User: The target is a carrier domain-containing protein from Actinomycetes.

Target sequence: MNTGSEETVQRRIREFLEDRIKTNIVVDKDLFASGLVNSMFAMELVVHLEQEFGIAIVGGDLKLDNFRTVERMTSLVCRLRDAPVTDHD

Starting nanobody, numbered sequentially along its chain: QVQLVESGGGMVQPGGSLRLSCAASGFTISSYDMSWVRRAPGKGPEWVSTIDGKDGSTSYADSVKGRFTISRDNAKNTLYLQMNSLKPEDTALYYCTALEPYDGSSYYNNKMYWGQGTQVTVSS

Model: All structures and binding outcomes here are computed predictions, not measurements.

User: In the first trial, how would the binder swaps D52W, L99Y and Y102K change the interaction with the target?

Model: They are predicted to weaken it. They add aromatic bulk to CDR2 and CDR3 and trade another CDR3 ring for a positive charge. Neither design has a reliable placement on the target, so contacts cannot explain the drop.

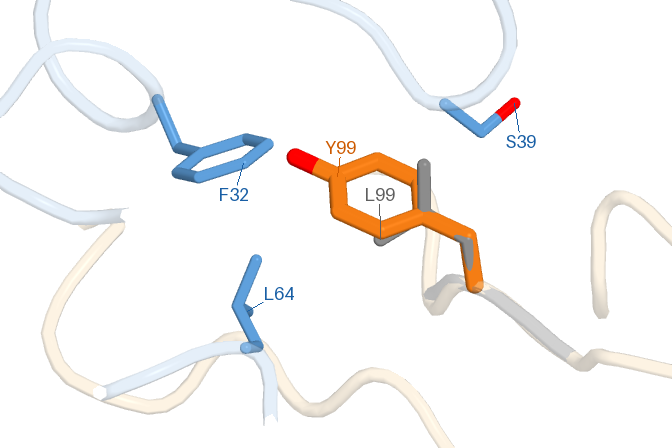
L99Y near target F32, S39 and L64, with the old binder overlaid on the new pose, the old side chain gray, the new one orange and target residues blue. Only one of the repeated predictions is pictured each time, with dashes for its possible hydrogen bonds; the discussion ignores those that don't recur across predictions.

User: Is D52E with L99F and Y108E an upgrade?

Model: No, a predicted downgrade. The CDR2 acid lengthens, while CDR3 gains a ring at 99 and exchanges one for an acid at 108. The binding mode remains uncertain, as does the cause.

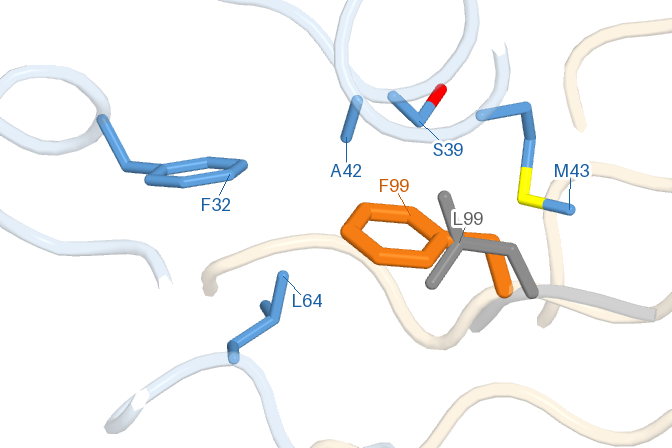
L99F beside target F32, S39, A42, M43 and L64.

User: Is the D33E, S35M, T50I, Y102G variant worse at binding than the parent sequence?

Model: Yes, it is computed to be worse. Side chains grow in CDR1 and CDR2, and a CDR3 tyrosine becomes flexible glycine. There is no trustworthy interface to interpret.

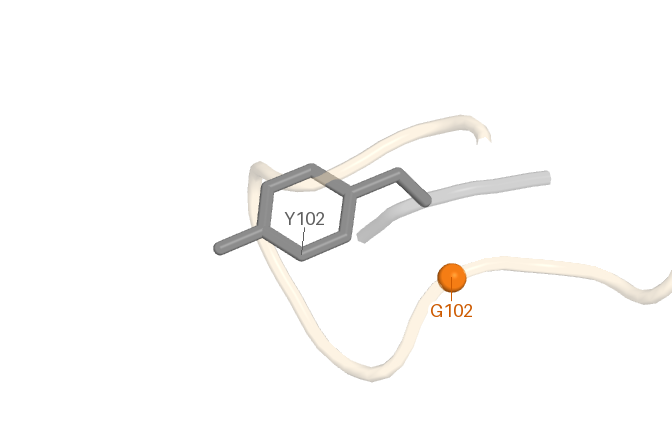
Y102G, with the old binder overlaid on the new pose and no target residue close enough to draw.

User: What would D52W, P101S, Y108R and N110M do to the interaction?

Model: They would be expected to weaken it. CDR2 gains a large ring, and CDR3 loses a rigid proline while gaining a charge and a methionine. With no settled pose, the reason stays open.

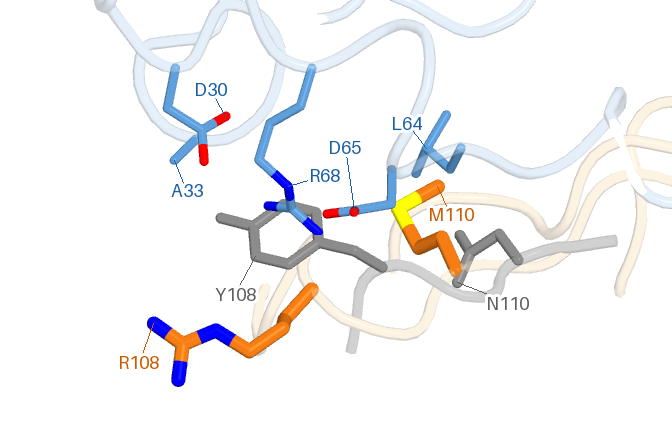
N110M and Y108R near target D30, L64, D65 and R68.

User: Do S35V, Y108D and N110I make an upgrade?

Model: No, a modelled downgrade. Polar residues in CDR1 and CDR3 turn hydrophobic and a tyrosine becomes an acid, again without dependable contacts to explain the result. The starting design remains the parent sequence.

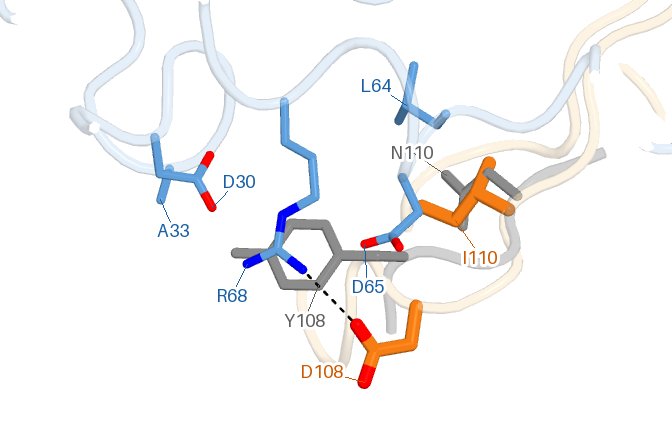
Y108D and N110I near target D30, L64, D65 and R68.

User: Does M112I alone bind worse than the parent sequence?

Model: No, it is predicted to bind better. With methionine at this CDR3 position, the binder has no clear placement. Now it has one, with I112 resting against target M43 and L62 and forming a backbone-to-backbone hydrogen bond with L62. Branched isoleucine favors an extended backbone, which may support that pairing while offering a hydrophobic surface. M112I is carried forward.

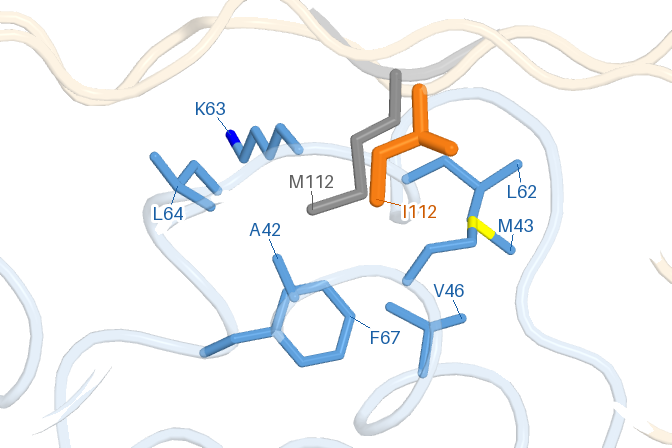
M112I among target M43, V46, L62 and L64.

User: How would Y102S, N110D, K111W and I112K affect binding?

Model: They would weaken it greatly in the prediction, and the pose becomes unreliable. In the parent sequence, Y102 lies against target F32, A33 and L64, binder N110 pairs backbones with target L64, and binder K111 makes only glancing contact. Removing the ring and putting a charge where I112 meets target M43 and L62 are both plausible costs, though neither is isolated.

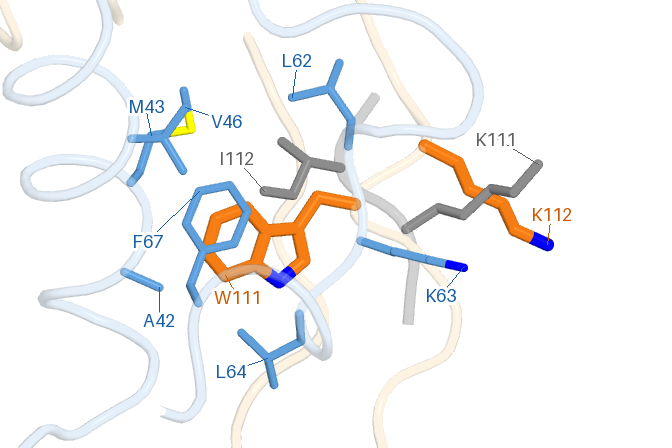
I112K and K111W, overlaid on the earlier pose, near target M43, L62, K63 and L64.

User: Is the set D33K, S59T, L99I and Y108L an upgrade?

Model: No, a large predicted downgrade, leaving no convincing placement. In the parent sequence, D33 hydrogen-bonds to target S39 and the M40 backbone, and binder L99 touches target L64. Binder Y108 hydrogen-bonds to target D30 and sits against F32, D65 and R68. Leucine lacks tyrosine's ring and hydroxyl, and lysine cannot accept hydrogen bonds as aspartate does, so either swap could contribute.

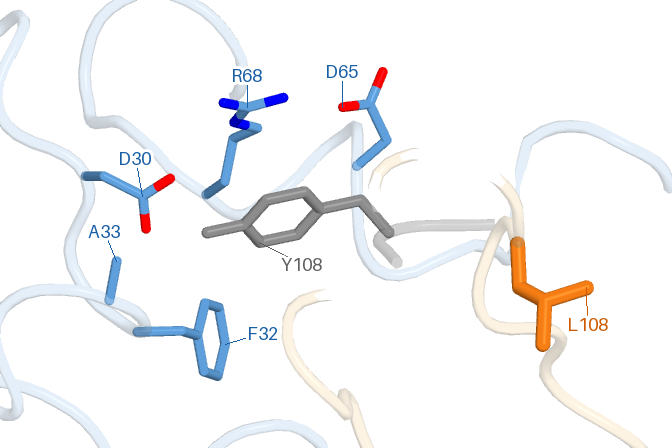
Y108L, overlaid on the earlier pose, near target D30, F32, D65 and R68.

User: Is the D33R, T58S, Y108L, K111R variant worse than the parent sequence?

Model: Yes, far worse by computation, and its position is unresolved. Binder T58 and K111 only graze the target, and their swaps are conservative. Suspicion therefore falls on losing the side-chain hydrogen bonds of binder D33 and Y108, as in the previous trial.

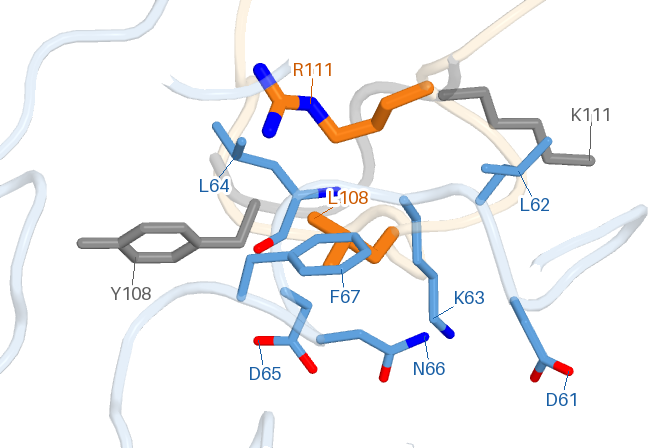
Y108L and K111R, overlaid on the earlier pose, near target L62, K63, L64 and D65.

User: How would D52T, S57R, P101L and N109Y change the interaction?

Model: They are predicted to weaken it sharply, with no dependable pose. Beforehand, binder D52 leans on target M40, while the other three residues hardly reach the target. Larger side chains might crowd these margins, but the contacts identify no culprit.

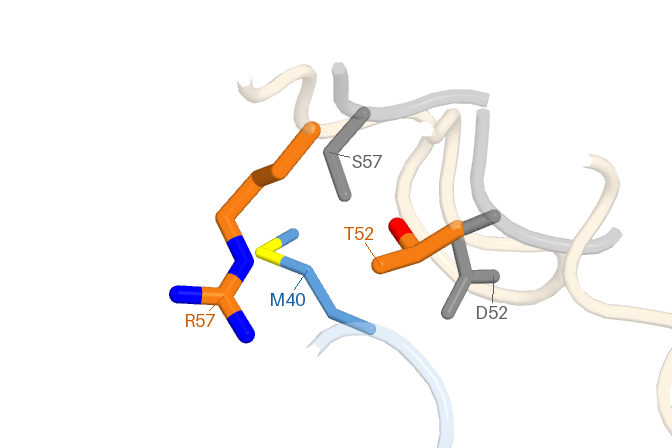
D52T and S57R beside target M40.

User: Are K54S, P101S and N109D an upgrade?

Model: Yes, a predicted upgrade. Binder position 54 has no lasting contact either way, 101 still brushes target S39, and 109 loses its faint touch on target K63. Elsewhere, binder Y102 gains a backbone hydrogen bond to target S39, while binder W47 leaves target M43. Removing proline may let CDR3 adjust, but the direct contacts explain little. All three swaps are kept.

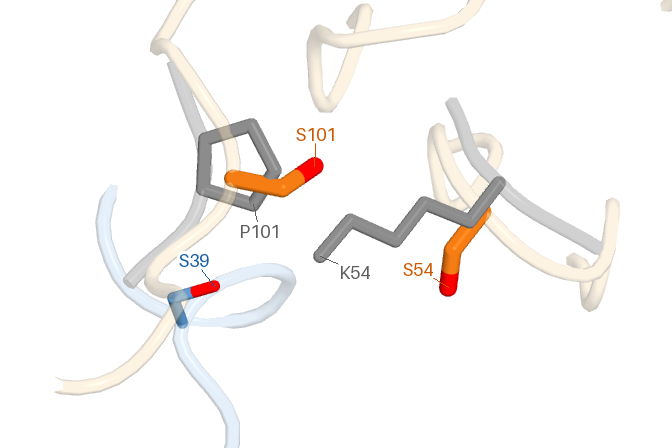
P101S and K54S, shown with target S39.

User: Is the D55G, E100P, N110G, K111E variant a worse binder than the parent sequence?

Model: No, it is modelled as far better. Binder E100 has no consistent contact, whereas P100 presses against target L64. Binder G110 loses asparagine's packing but keeps the backbone bond to target L64; binder G55 and E111 contribute little or no contact. Binder Y108 adds a backbone hydrogen bond to target R68, though binder Y102 loses some packing. A rigid, nonpolar proline may suit this patch better than an acid, but credit belongs to the group, which joins the parent sequence.

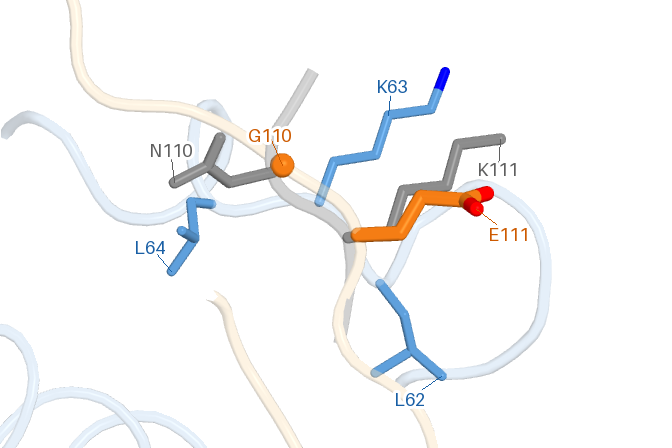
N110G and K111E along target L62, K63 and L64.

User: How would Y107W alone change the interaction?

Model: It likely wouldn't change the predicted strength. Binder Y107 has no stable contact, while W107 reaches target F32, S39, A42 and L64. However, binder Y108 loses its packing against target L64 and its backbone bond to R68, among other rearrangements. Gains and losses may cancel, and the parent sequence keeps Y107.

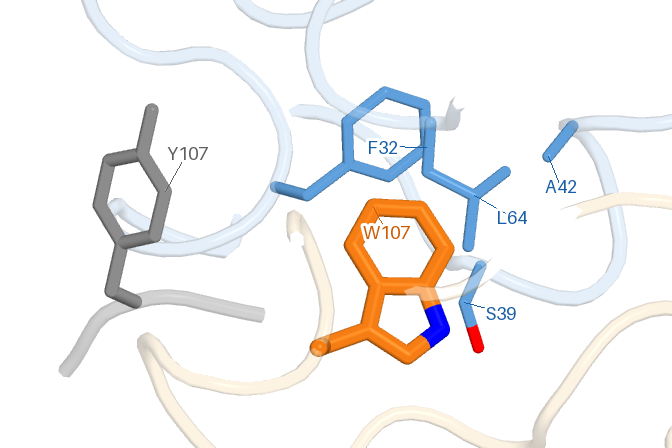
Y107W near target F32, S39, A42 and L64, with the old binder overlaid on the new pose.

User: Is combining D33T, I51V, Y107F and G110Q an upgrade?

Model: Yes, a computed upgrade. Binder T33 keeps the hydrogen bond to target S39 and lies against M40 instead of bonding to its backbone. Binder F107 engages target F32 and L64, nonpolar partners that plausibly suit a ring without a hydroxyl. Binder V51 stays marginal, and Q110 preserves the bond to target L64, which needs only backbone atoms. Binder Y108 also regains its hydrogen bond to target D30. The four swaps go forward together, their separate effects unknown.

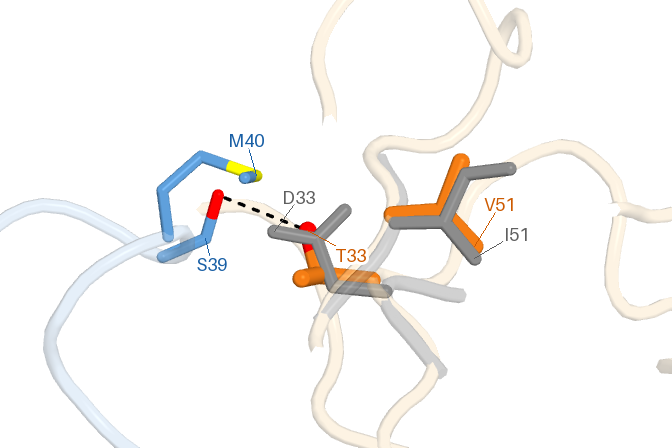
D33T and I51V beside target S39 and M40.

User: Does the T97W, L99E, Y108Q, E111I variant bind worse than the parent sequence?

Model: Yes, much worse in the prediction, with no credible pose. In the parent sequence, T97 contacts target M43, binder L99 contacts target S39, A42 and L64, and binder E111 contacts target L62. Tryptophan may not fit at 97, an acid at 99 would face largely nonpolar neighbors, and glutamine removes the well-connected ring at 108. Any of these could matter.

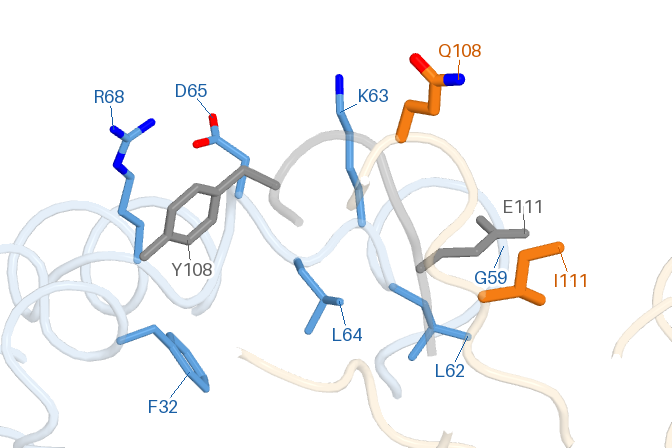
Y108Q and E111I, overlaid on the earlier pose, near target F32, L62, D65 and R68.

User: What would S35Y, F107V and D109W do to binding?

Model: They are expected to weaken it greatly. Binder Y35 still meets target M43 and adds a hydrogen bond to the S39 backbone. Binder W109 replaces a peripheral acid and spreads across target F32, A42, L62, L64 and F67. But the pose shifts: binder V107 only skims target L64, binder V37 leaves target M43, and binder L99 leaves target S39 and A42. The new bulk may displace a better overall fit.

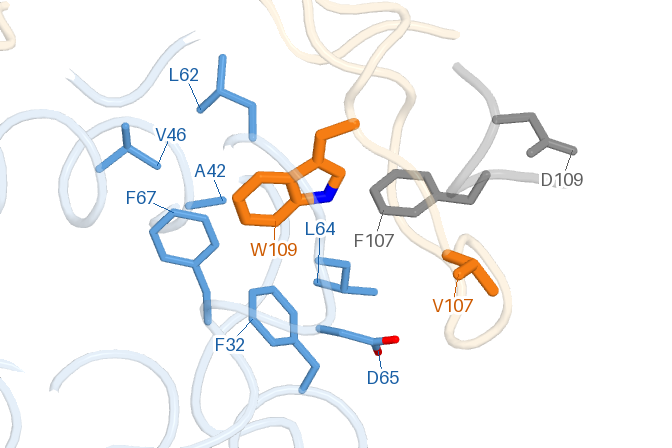
D109W and F107V near target F32, L62, L64 and F67, with the old binder overlaid on the new pose.

User: Would L99A, Y102F, Y108R and E111D be an upgrade?

Model: No, a predicted downgrade. Binder F102 packs more widely than tyrosine, and binder D111 forms a salt bridge with target K63. Yet binder A99 and R108 hold no persistent contacts, giving up target A42 and L64 at one position and D30, D65 and R68 at the other. Binder T33 also loses its bond to target S39. These losses probably outweigh the gains.

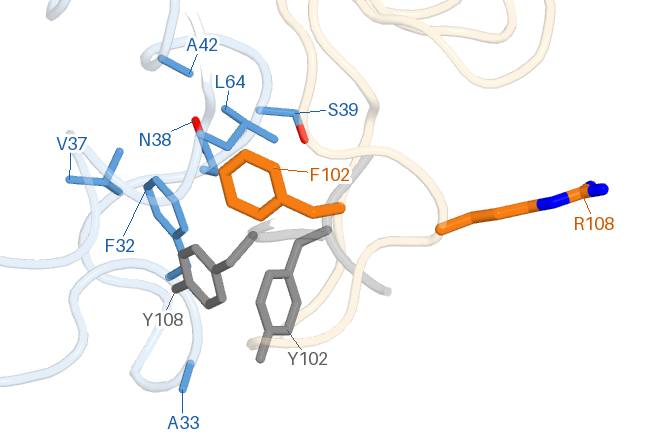
Y102F and Y108R, shown with target F32, V37, N38, S39, A42 and L64.

User: Is the D52F variant worse at binding than the parent sequence?

Model: Yes, it is computed to be far worse. Binder D52 only brushes target M40, while F52 settles against S39 and M40. Binder T33 loses its contact with target M40, and binder W47 gains one with target M43. The contacts don't explain so large a drop. Aspartate might support the shape of CDR2, since every variant replacing it fares worse.

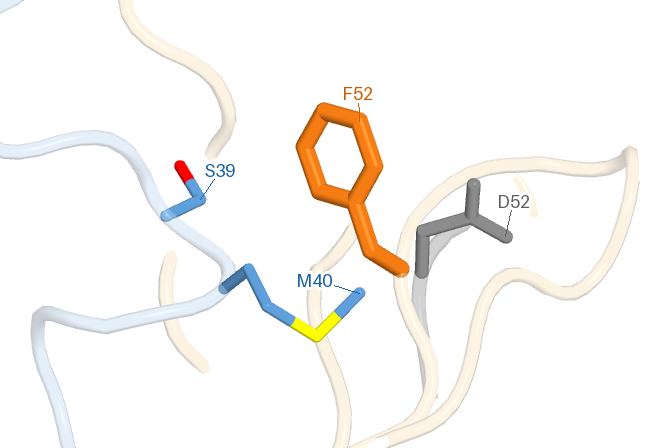
D52F beside target S39 and M40.

User: Which design comes out best overall?

Model: The one carrying D33T, I51V, K54S, D55G, E100P, P101S, Y107F, N109D, N110Q, K111E and M112I. It is predicted to bind far better than the start, with a confidently modelled interface.

Final sequence: QVQLVESGGGMVQPGGSLRLSCAASGFTISSYTMSWVRRAPGKGPEWVSTVDGSGGSTSYADSVKGRFTISRDNAKNTLYLQMNSLKPEDTALYYCTALPSYDGSSFYDQEIYWGQGTQVTVSS

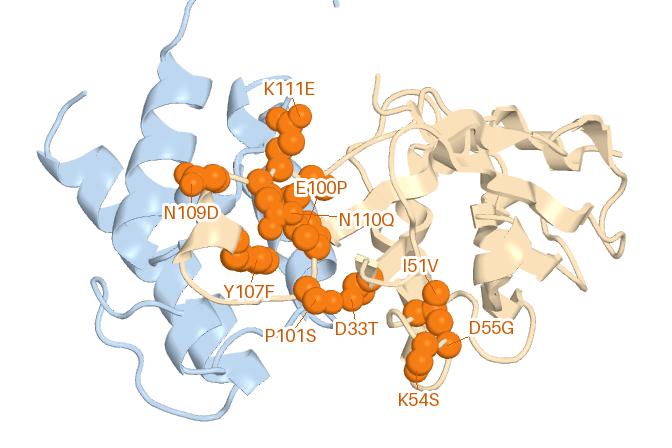
The whole final complex, with the target pale blue, the binder pale orange and side chains that differ from the start as orange spheres.

User: What does this target want from a binder?

Model: The predictions favor a CDR3 whose backbone pairs with target L62, L64 and D65 through binder positions 112, 110 and 108. Branched, hydrophobic I112 is the only gain isolated by a single swap, while 110 keeps its bond as asparagine, glycine or glutamine. Binder Y108 supplies a ring and a hydrogen bond to target D30. Nonpolar L99 and P100 and aromatic Y102 and F107 on the binder cover the patch around target F32 and L64.

Beyond CDR3, they favor a small hydrogen-bonding residue at binder position 33, facing target S39. The binder's framework residues V37, P45, W47 and W114 provide hydrophobic cover along the target helix bearing M43 and V47.

They disfavor phenylalanine at binder position 52. Replacing binder L99 or Y108, or placing a positive charge at 33 or 112, also accompanies weaker predicted binding, though always alongside other swaps. Extra bulk deserves caution, because it can add contacts while displacing established ones.